# Packing and Polarity on a Helical Face of FliS

The target is FliS, the flagellar secretion chaperone, which binds flagellin before its export. The site used here is built mostly from helices, and it poses a mixed chemical problem. Ile6, Val9, Ile10, Ile16, Leu30, Met33 and Leu34 offer greasy surface, but polar and charged groups lie close among them: Gln12, Lys29, Asn36, Arg41, Ser63, Asn66, Arg72 and Glu73. A loop running from Gly20 to Ser26 borders one end. A binder has to cover the nonpolar patches while giving the polar groups suitable partners.

The target sequence is: MTYNQINNVIQQYGQIANTGGVQDASPHKLVQMLLNGAIDRIASAKGHMLRGNIPEKTRFINSAINIIGGLRESVNKDRGGDLGQNLFSLYEYMETRLFDANLKNDPTLLDEVTNLIGEIREAWDQIPAEKRTMSYMQAASASMSAMAG

The binder is a small protein of 89 residues that meets this surface with two helices. Helix 1 lays Trp11, Ile18, Leu22 and Leu25 along the nonpolar strip. Helix 2 brings Val70 to Met33 and Leu34, and places charged residues near the target's own charges: Arg56 and Arg59 by Glu73, Glu69 and Glu73 by Arg41.

The starting binder sequence is: SEAELRQLDRWIAQIEDIIAQLESLRRENREELREAREAAEPDGERIAELEAQLARIERLIPGAEDALEVVEEAREREREEVRRERAAQ

Structure prediction before any mutation:
Amino acid sequence: MTYNQINNVIQQYGQIANTGGVQDASPHKLVQMLLNGAIDRIASAKGHMLRGNIPEKTRFINSAINIIGGLRESVNKDRGGDLGQNLFSLYEYMETRLFDANLKNDPTLLDEVTNLIGEIREAWDQIPAEKRTMSYMQAASASMSAMAG
Amino acid sequence: SEAELRQLDRWIAQIEDIIAQLESLRRENREELREAREAAEPDGERIAELEAQLARIERLIPGAEDALEVVEEAREREREEVRRERAAQ
């Protein structure tokens, strides 16, 4: 019972943005904002790390981990094929690297994750507009997640 | 623009609703887990399933809360931009 309800909430999360209106309200746009938000949090954490502000560094790293974890849970491994499995694993890797960056106080690990998010964002931005919309119209079924990839 | 503010408000409301749903699922899962652990013949497979579901819910809630913060920050920036544009009128 609960597993299907959790997946339904994740699917709703992935379908938030389709307003059918004038604005681009697709889940694709929300994912773009989350990727940018994670980058912003990592940048803030790096600044605090370099200034020795451990509580704020940790707060921003944890926030980035939370955002990435949400994106990871939205990936449908069973329906995304190799791309879905690779993306899920990449998000897991980034969470581990951010955890290690905080533990080791190592800003180069923060830079690594920022670069990886940048690559995901670039690929995400390349998704054609018709796939952004049609994917959600087709996936009123249980296969849909916050990410089409 | 005013249209962008309305869209951001819509996303905020939807994410808040998702958080409320996750919080409800957390309560239900915790109750089911308590009942499963207290049963006369506890089912270890059922308990393990409920524990895994709870852990997933508890990871998703902070993710959704931080996503809400990202959208709220974008909304505040858009409000300031709209206010600045009106002042330039």

The structures are modelled, and the effects on binding are predictions drawn from those models; nothing here has been measured. Each step mutates the best design so far, called the parent.

1. The first mutation puts asparagine in place of Ala74 on helix 2. The alanine is a small side chain that only grazes the target's Met33. With asparagine, the modelled interaction gets stronger, and the mutant becomes the new parent. Asn74 now rests firmly against Met33. The likely reason is size: asparagine is larger than alanine and can cover more of the methionine.

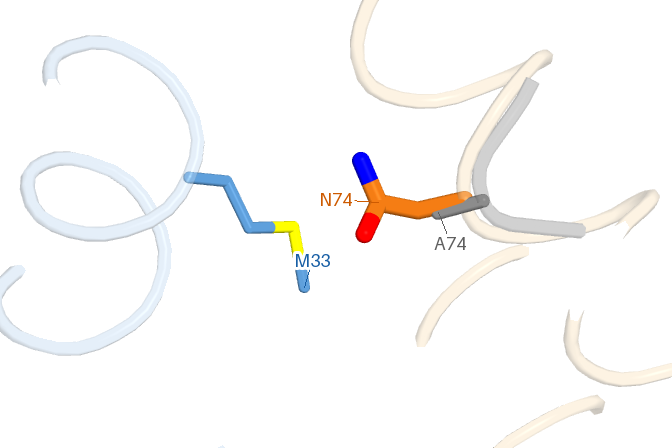
Asparagine in place of Ala74 on the binder, beside target Met33; the old side chain is gray, the new one orange and the target's residue blue. Only one of the repeated predictions is pictured each time, with dashes for its possible hydrogen bonds; some don't hold up in repeat predictions, and the text doesn't count them.

2. Next comes glutamine in place of Asp66, on helix 2. The aspartate hydrogen-bonds to the target's Ser63 and Asn66 and lies against both. The mutation is predicted to weaken binding, so the parent stays as it was. Gln66 still touches both residues and keeps the hydrogen bond to Ser63, but the one to Asn66 is gone. Elsewhere, the binder's Ile18 loses its contact with Val9. Glutamine is longer than aspartate and carries no charge, and the loss of that negative charge, along with one hydrogen bond, may account for the result.

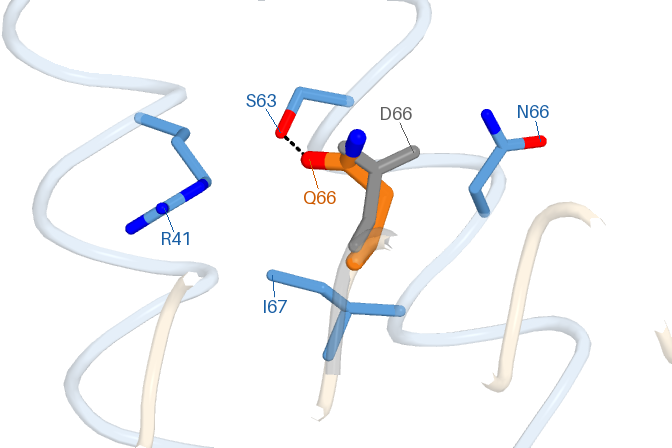
Glutamine in place of Asp66 on the binder, with target Arg41, Ser63, Asn66 and Ile67.

3. At position 71 on helix 2, alanine takes the place of valine. Val71 sits at the edge of the nonpolar patch, in slight contact with the target's Leu30. Predicted affinity falls by a large margin, and the parent is kept. Ala71 makes only a slight contact with Met33, and Ile18 again loses Val9. Alanine offers less nonpolar surface than valine, which probably contributes, though the listed contacts change too little to explain so large a drop.

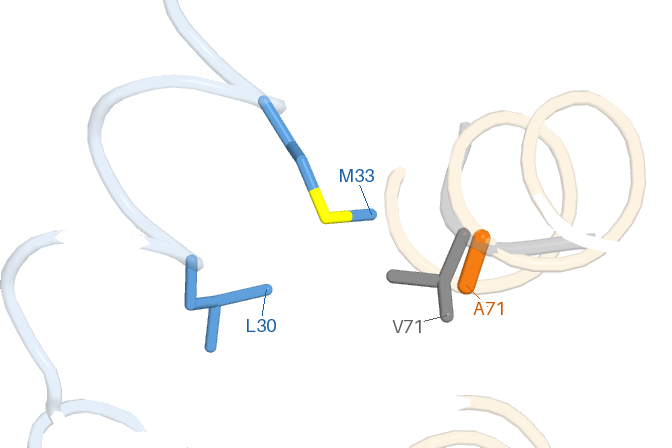
Alanine in place of Val71 on the binder, with target Leu30 and Met33.

4. Two mutations arrive together: glutamate in place of Gln14 on helix 1, and glutamate in place of Pro62 on helix 2. Gln14 lies against the target's Ile16, and Pro62 against Asn66. The modelled interface deteriorates, and neither mutation is carried forward. Glu14 still covers Ile16, while Glu62 only skims Asn66. Both changes add negative charge, and neither new glutamate finds a positively charged partner on the target, which is a plausible reason for the loss. The pair does not show which position matters more.

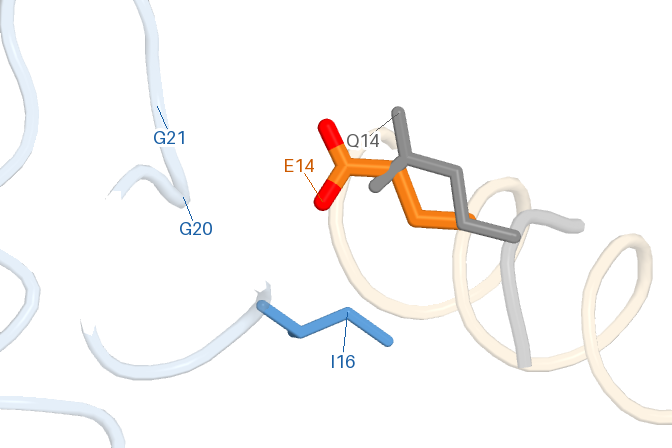
Glutamate in place of Gln14 on the binder, with target Ile16, Gly20 and Gly21.

5. This step combines asparagine in place of Asp66 with isoleucine in place of Asn74, both on helix 2. Asp66 holds Ser63 and Asn66 through hydrogen bonds, and Asn74 rests against Met33. Together the mutations are predicted to weaken binding greatly, and the parent stands. Asn66 of the binder keeps its hydrogen bond to the target's Ser63 but not the one to the target's Asn66, while Ile74 still lies against Met33. Removing the charge at position 66 is a likely part of the cost; what isoleucine contributes cannot be separated here.

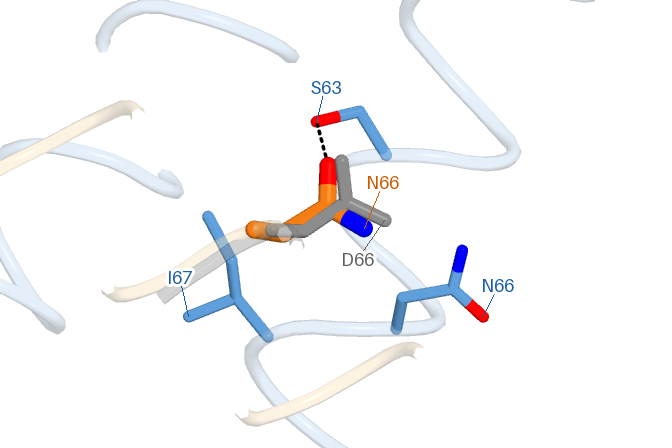
Asparagine in place of Asp66 on the binder, with target Ser63, Asn66 and Ile67.

6. Methionine now replaces Trp11 on helix 1. In the parent, the tryptophan lies across the target's Lys29 and Met33. Predicted affinity rises, and the methionine is carried forward. Met11 keeps its contact with Met33 but gives up Lys29. Since fewer contacts are listed than before, they do not explain the improvement.

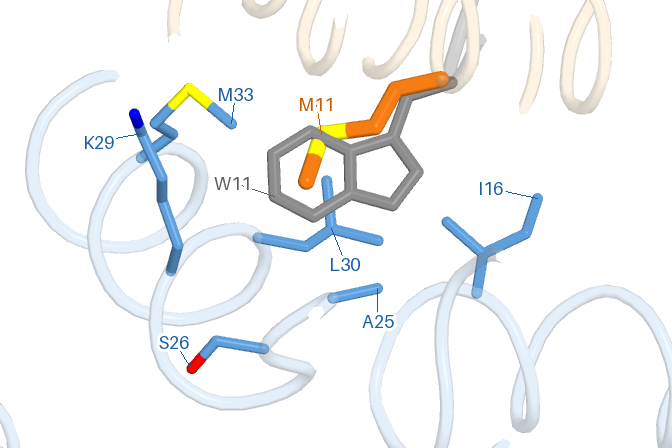
Methionine in place of Trp11 on the binder, with target Ile16, Ala25, Ser26, Lys29, Leu30 and Met33.

7. Two helix 2 positions change at once: tyrosine in place of Gln53 and valine in place of Glu73. Gln53 touches the target's Thr2, Tyr3 and Ile6, while the binder's Glu73 forms a salt bridge with Arg41. The modelled interaction gets much weaker, and the parent is unchanged. Tyr53 keeps Tyr3 and Ile6 but not Thr2, and Val73 has no lasting contact with the target. New contacts form on helix 1, among them a salt bridge from Arg10 to Asp24, yet they do not rescue the design. An uncharged valine cannot pair with Arg41, and that is probably part of the loss.

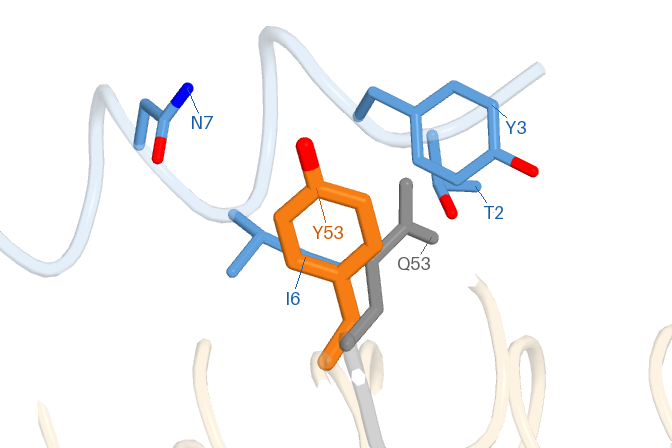
Tyrosine in place of Gln53 on the binder, with target Thr2, Tyr3, Ile6 and Asn7.

8. Alanine is tried in place of Pro62 on helix 2, where the proline lies against the target's Asn66. Predicted affinity is essentially unchanged, and the parent is retained. Ala62 merely brushes Asn66. Met11 gains Ile16 and Leu30, while the binder's Arg56 exchanges Ile10 for Ile6 and Gln53 loses Tyr3. The proline's contact with Asn66 therefore seems to matter little, which makes its loss an unlikely cause of the weakening seen with glutamate here.

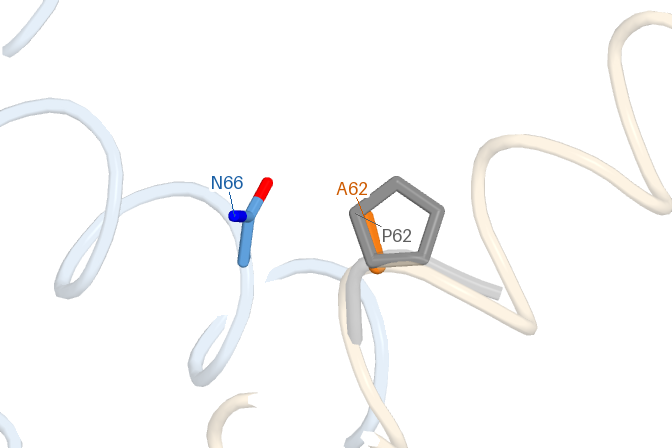
Alanine in place of Pro62 on the binder, with target Asn66.

9. Serine in place of Gly63 is paired with phenylalanine in place of Val71, both on helix 2. Gly63 lightly touches the target's Tyr13 and Asn66; Val71 does the same to Leu30 and Met33. The pair is predicted to weaken binding, and the parent remains. This happens despite new contacts: the Ser63 side chain hydrogen-bonds to Tyr13 and to the backbone of Asn66 and Gly70, and Phe71 lies against Ile16 and Leu34. Met11, however, loses Met33 while gaining Leu30. Phenylalanine's bulk may disturb the neighboring packing, but the two mutations are not separated.

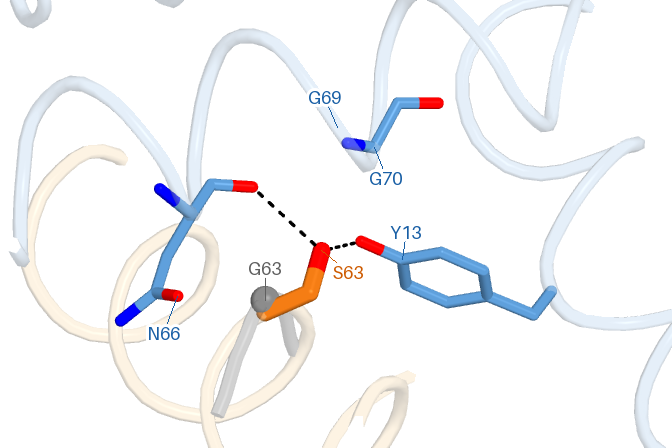
Serine in place of Gly63 on the binder, with target Tyr13, Asn66, Gly69 and Gly70.

10. On helix 1, leucine replaces Ile18, which lies against the target's Gln12, Tyr13 and Ile16. The modelled interface neither improves nor deteriorates to any clear degree, and isoleucine stays in the parent. Leu18 touches Val9 and Tyr13 instead, and nearby Leu25 picks up Met1 and Val9. The two side chains are equally nonpolar and similar in size, so one can plausibly stand in for the other.

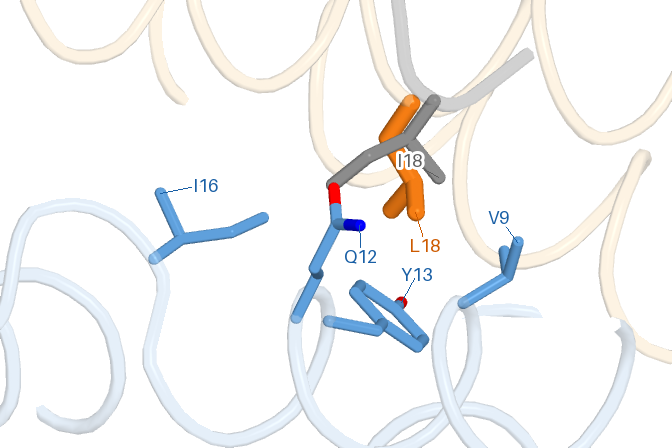
Leucine in place of Ile18 on the binder, with target Val9, Gln12, Tyr13 and Ile16.

11. Alanine in place of Val70 comes with glycine in place of Asn74, both on helix 2. Val70 is buried against the target's Met33, Leu34, Gly37 and Ile67, and Asn74 covers Met33. Predicted affinity is far lower, and the parent is kept. Neither new residue can be placed with confidence in the model. Both mutations strip away side-chain surface, which likely leaves the patch around Met33 poorly covered; how the damage divides between them is unknown.

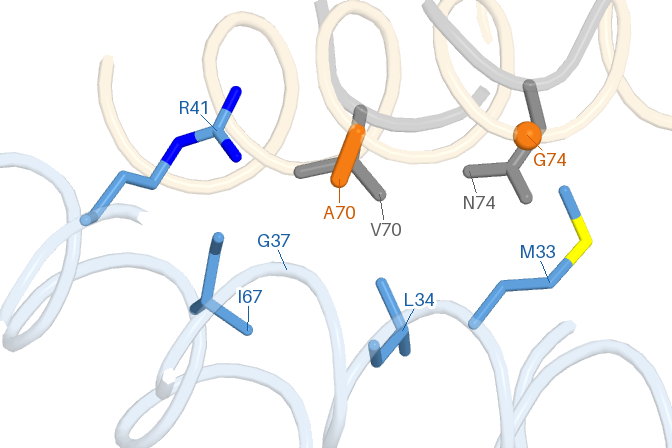
Alanine in place of Val70 and glycine in place of Asn74 on the binder, with target Met33, Leu34, Gly37, Arg41 and Ile67.

12. Histidine takes the place of Glu32 on helix 1. The glutamate hydrogen-bonds to the target's Thr2, near the start of the target chain. Predicted affinity hardly moves, and the parent carries on with glutamate. His32 has only a passing contact with Thr2, and the hydrogen bond is lost. That bond probably adds little to the predicted binding.

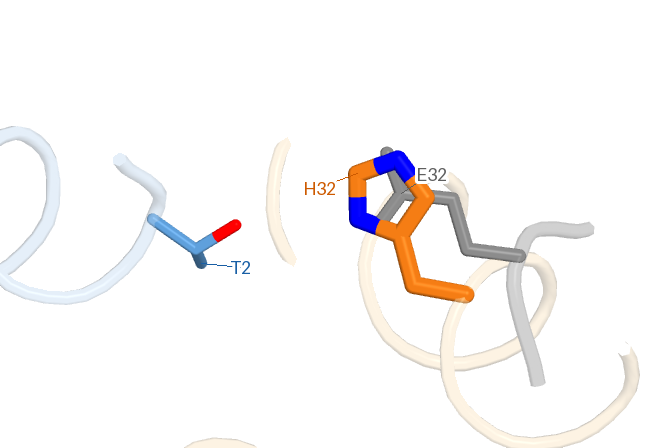
Histidine in place of Glu32 on the binder, with target Thr2.

13. Here tyrosine replaces Gln21 on helix 1 and glutamine replaces Arg59 on helix 2. Gln21 lies against the target's Val9 and hydrogen-bonds to Gln12. Arg59 forms a salt bridge with the target's Glu73, though it also sits near the like-charged Arg72. The pair is predicted to weaken binding severely, and the parent is not replaced. Tyr21 keeps Val9 but not the hydrogen bond to Gln12, and Gln59 scarcely meets Glu73. The binder's Arg56 also loses its hydrogen bond to Asn7. Lost polar pairing on both helices is the likeliest reason, with no way to divide the blame.

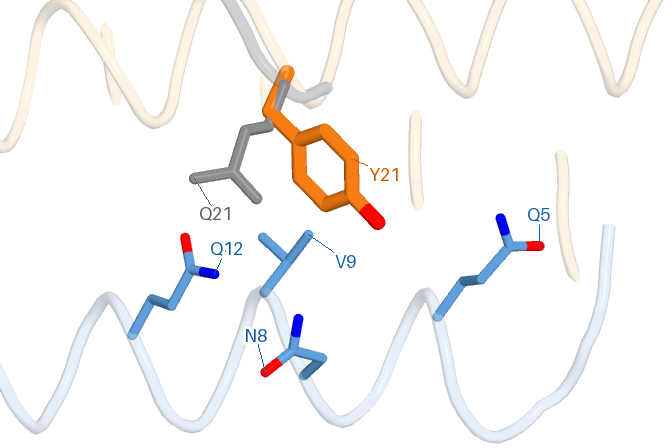
Tyrosine in place of Gln21 on the binder, with target Gln5, Asn8, Val9 and Gln12.

14. Threonine is placed at position 56 of helix 2, replacing an arginine that hydrogen-bonds to the target's Asn7, lies against Ile10 and forms a salt bridge with Glu73. The modelled interaction gets weaker, and Arg56 stays. Thr56 makes only a slight contact with Ile6, and Gln53 loses Tyr3. Threonine is short and uncharged, so it probably cannot replace what the long arginine reaches.

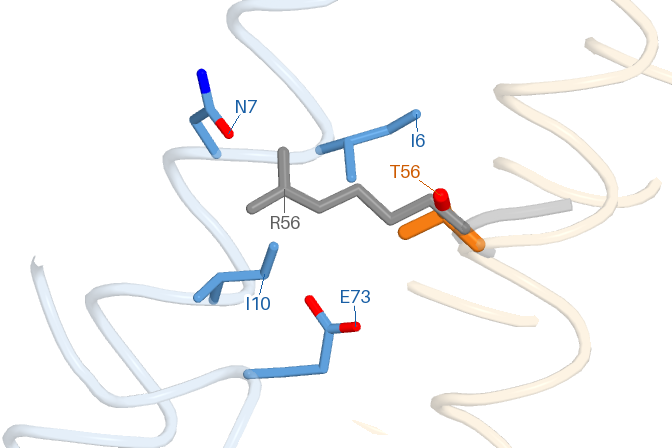
Threonine in place of Arg56 on the binder, with target Ile6, Asn7, Ile10 and Glu73.

15. Asparagine in place of Asp66 is now tested by itself. The aspartate still hydrogen-bonds to the target's Ser63 and Asn66. Predicted affinity falls, and aspartate remains in the parent. The new side chain keeps Ser63 but loses the hydrogen bond to the target's Asn66, even as Met11 gains Ile16 and Leu30. Asparagine is close to aspartate in size, so the missing negative charge is the likelier cause. The fall is smaller than when isoleucine at position 74 came along, which suggests that isoleucine is unfavorable there too.

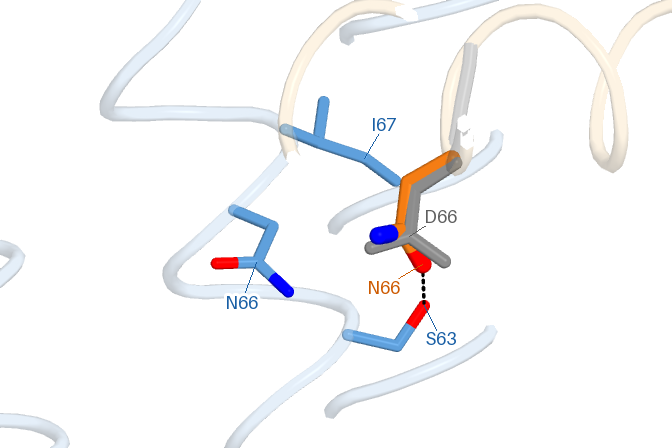
Asparagine alone in place of Asp66 on the binder, with target Ser63, Asn66 and Ile67.

16. Two tyrosines enter together, one in place of Ile15 on helix 1 and one in place of Arg56 on helix 2. Ile15 lies against the target's Ile16; Arg56 reaches Asn7, Ile10 and Glu73. The modelled interface improves, and both tyrosines join the parent. Tyr15 covers Ile16 and Leu30. Tyr56 lies against Ile10 and Glu73 and hydrogen-bonds to Glu73, although Arg59 loses its own salt bridge there. Arg10 gains one with Asp24. Tyrosine can combine nonpolar contact with a hydrogen bond, which may suit this mixed surface, but the gain belongs to the pair.

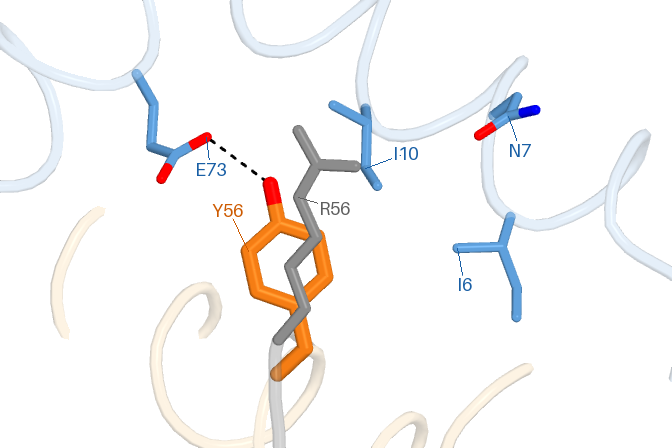
Tyrosine in place of Arg56 on the binder, with target Ile6, Asn7, Ile10 and Glu73.

17. Tryptophan returns in place of Met11 on helix 1, together with tyrosine in place of Asn74 on helix 2. Met11 touches the target's Leu30 and Met33, and Asn74 touches Met33. The mutations are predicted to strengthen binding, and both are carried forward. Trp11 spreads over Gly20, Ser26, Lys29, Leu30 and Met33, and its side chain hydrogen-bonds to the backbone of Gly20. Tyr74 keeps Met33 and adds a hydrogen bond to Asn36. Larger aromatic side chains with a polar group probably use this surface more fully, though the credit is shared.

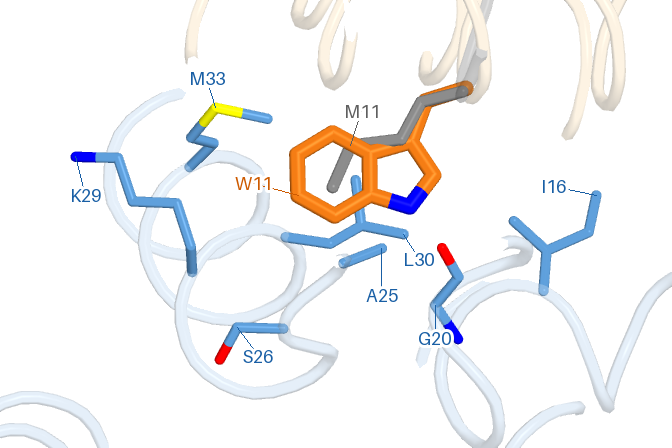
Tryptophan in place of Met11 on the binder, with target Ile16, Gly20, Ala25, Ser26, Lys29, Leu30 and Met33.

18. Valine is substituted for Gln21 on helix 1, where the glutamine lies against the target's Val9 and hydrogen-bonds to Gln12. Predicted affinity is lower, and the parent keeps its glutamine. Val21 still touches Val9, but the hydrogen bond to Gln12 disappears, and Leu60 loses Ile10. Valine cannot hydrogen-bond through its side chain, so an unpaired Gln12 is the probable cost.

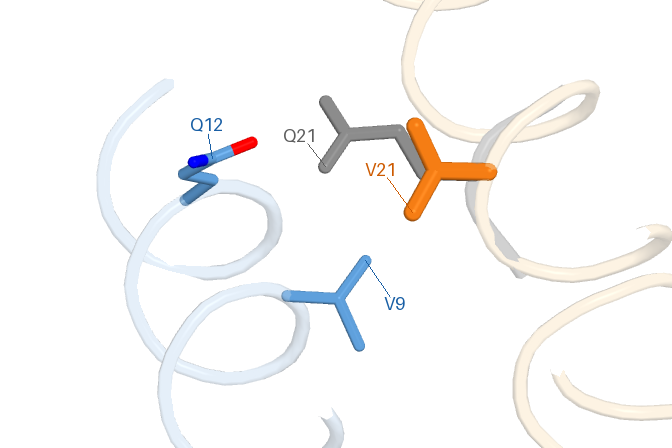
Valine in place of Gln21 on the binder, with target Val9 and Gln12.

19. Methionine in place of Trp11 on helix 1 is joined by aspartate in place of Glu73 on helix 2. Trp11 has its broad contact from Gly20 to Met33, and the binder's Glu73 forms a salt bridge with Arg41. The modelled interface deteriorates, and the parent stands. Met11 retains only Leu30 and Met33, and Asp73 just grazes Arg41. Aspartate has the same charge as glutamate but is shorter, so weaker pairing with Arg41 is likely one factor and the smaller surface at position 11 another.

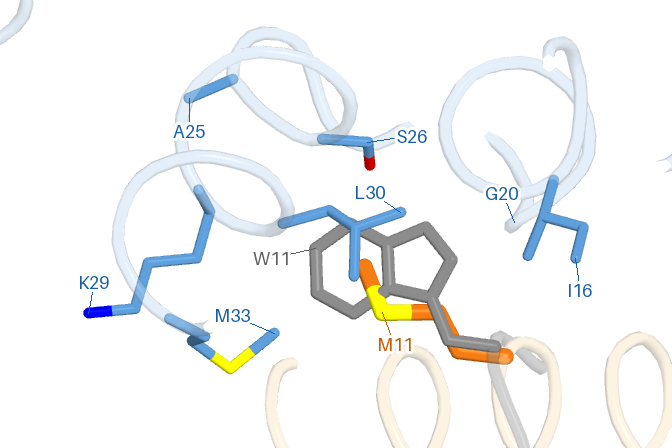
Methionine in place of Trp11 on the binder, with target Ile16, Gly20, Ala25, Ser26, Lys29, Leu30 and Met33.

The best design overall is the parent left by step 17. It differs from the starting binder by three tyrosines, at positions 15, 56 and 74, since Trp11 is back in place. Its predicted affinity is far higher than the start's.

The final binder sequence is: SEAELRQLDRWIAQYEDIIAQLESLRRENREELREAREAAEPDGERIAELEAQLAYIERLIPGAEDALEVVEEYREREREEVRRERAAQ

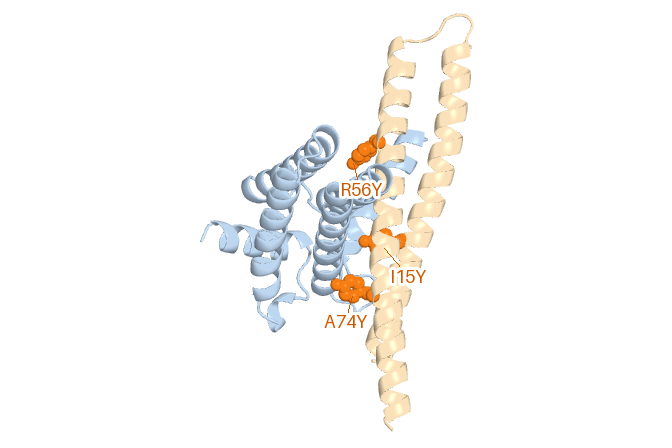
The whole final complex, with the target pale blue, the binder pale orange and the side chains that differ from the start shown as orange spheres.

What the predictions favor for this target is nonpolar cover with polar groups placed in its gaps. Around Met33, helix 2 wants a medium nonpolar side chain at position 71, where valine does better than alanine; phenylalanine also did poorly, but only alongside another mutation. Val70 fills the neighboring pocket, and its loss was costly in a pair. Position 74 favors a side chain that covers Met33 and is also polar: asparagine improves on alanine, and tyrosine came in with a winning pair, whereas isoleucine and glycine appeared only in losing ones.

On helix 1, position 11 depends on its surroundings. Methionine was better in an early parent, while tryptophan was part of a later gain. Position 18 accepts either isoleucine or leucine. Position 21 needs glutamine, which covers Val9 and hydrogen-bonds to Gln12.

Charge needs equal care. Aspartate at position 66, facing Ser63 and Asn66, is better than either asparagine or glutamine. Glutamate at position 73 suits Arg41, though both of its replacements were tested in pairs. At position 56, facing Ile10 and Glu73, a long or large side chain is favored over threonine, and tyrosine is promising with Tyr15 beside it. Positions 32 and 62 tolerate the single changes tried. What to avoid is trimming the side chains around Met33, removing the polar partners of Gln12 and Asn66, and adding negative charge where the target offers no positive partner.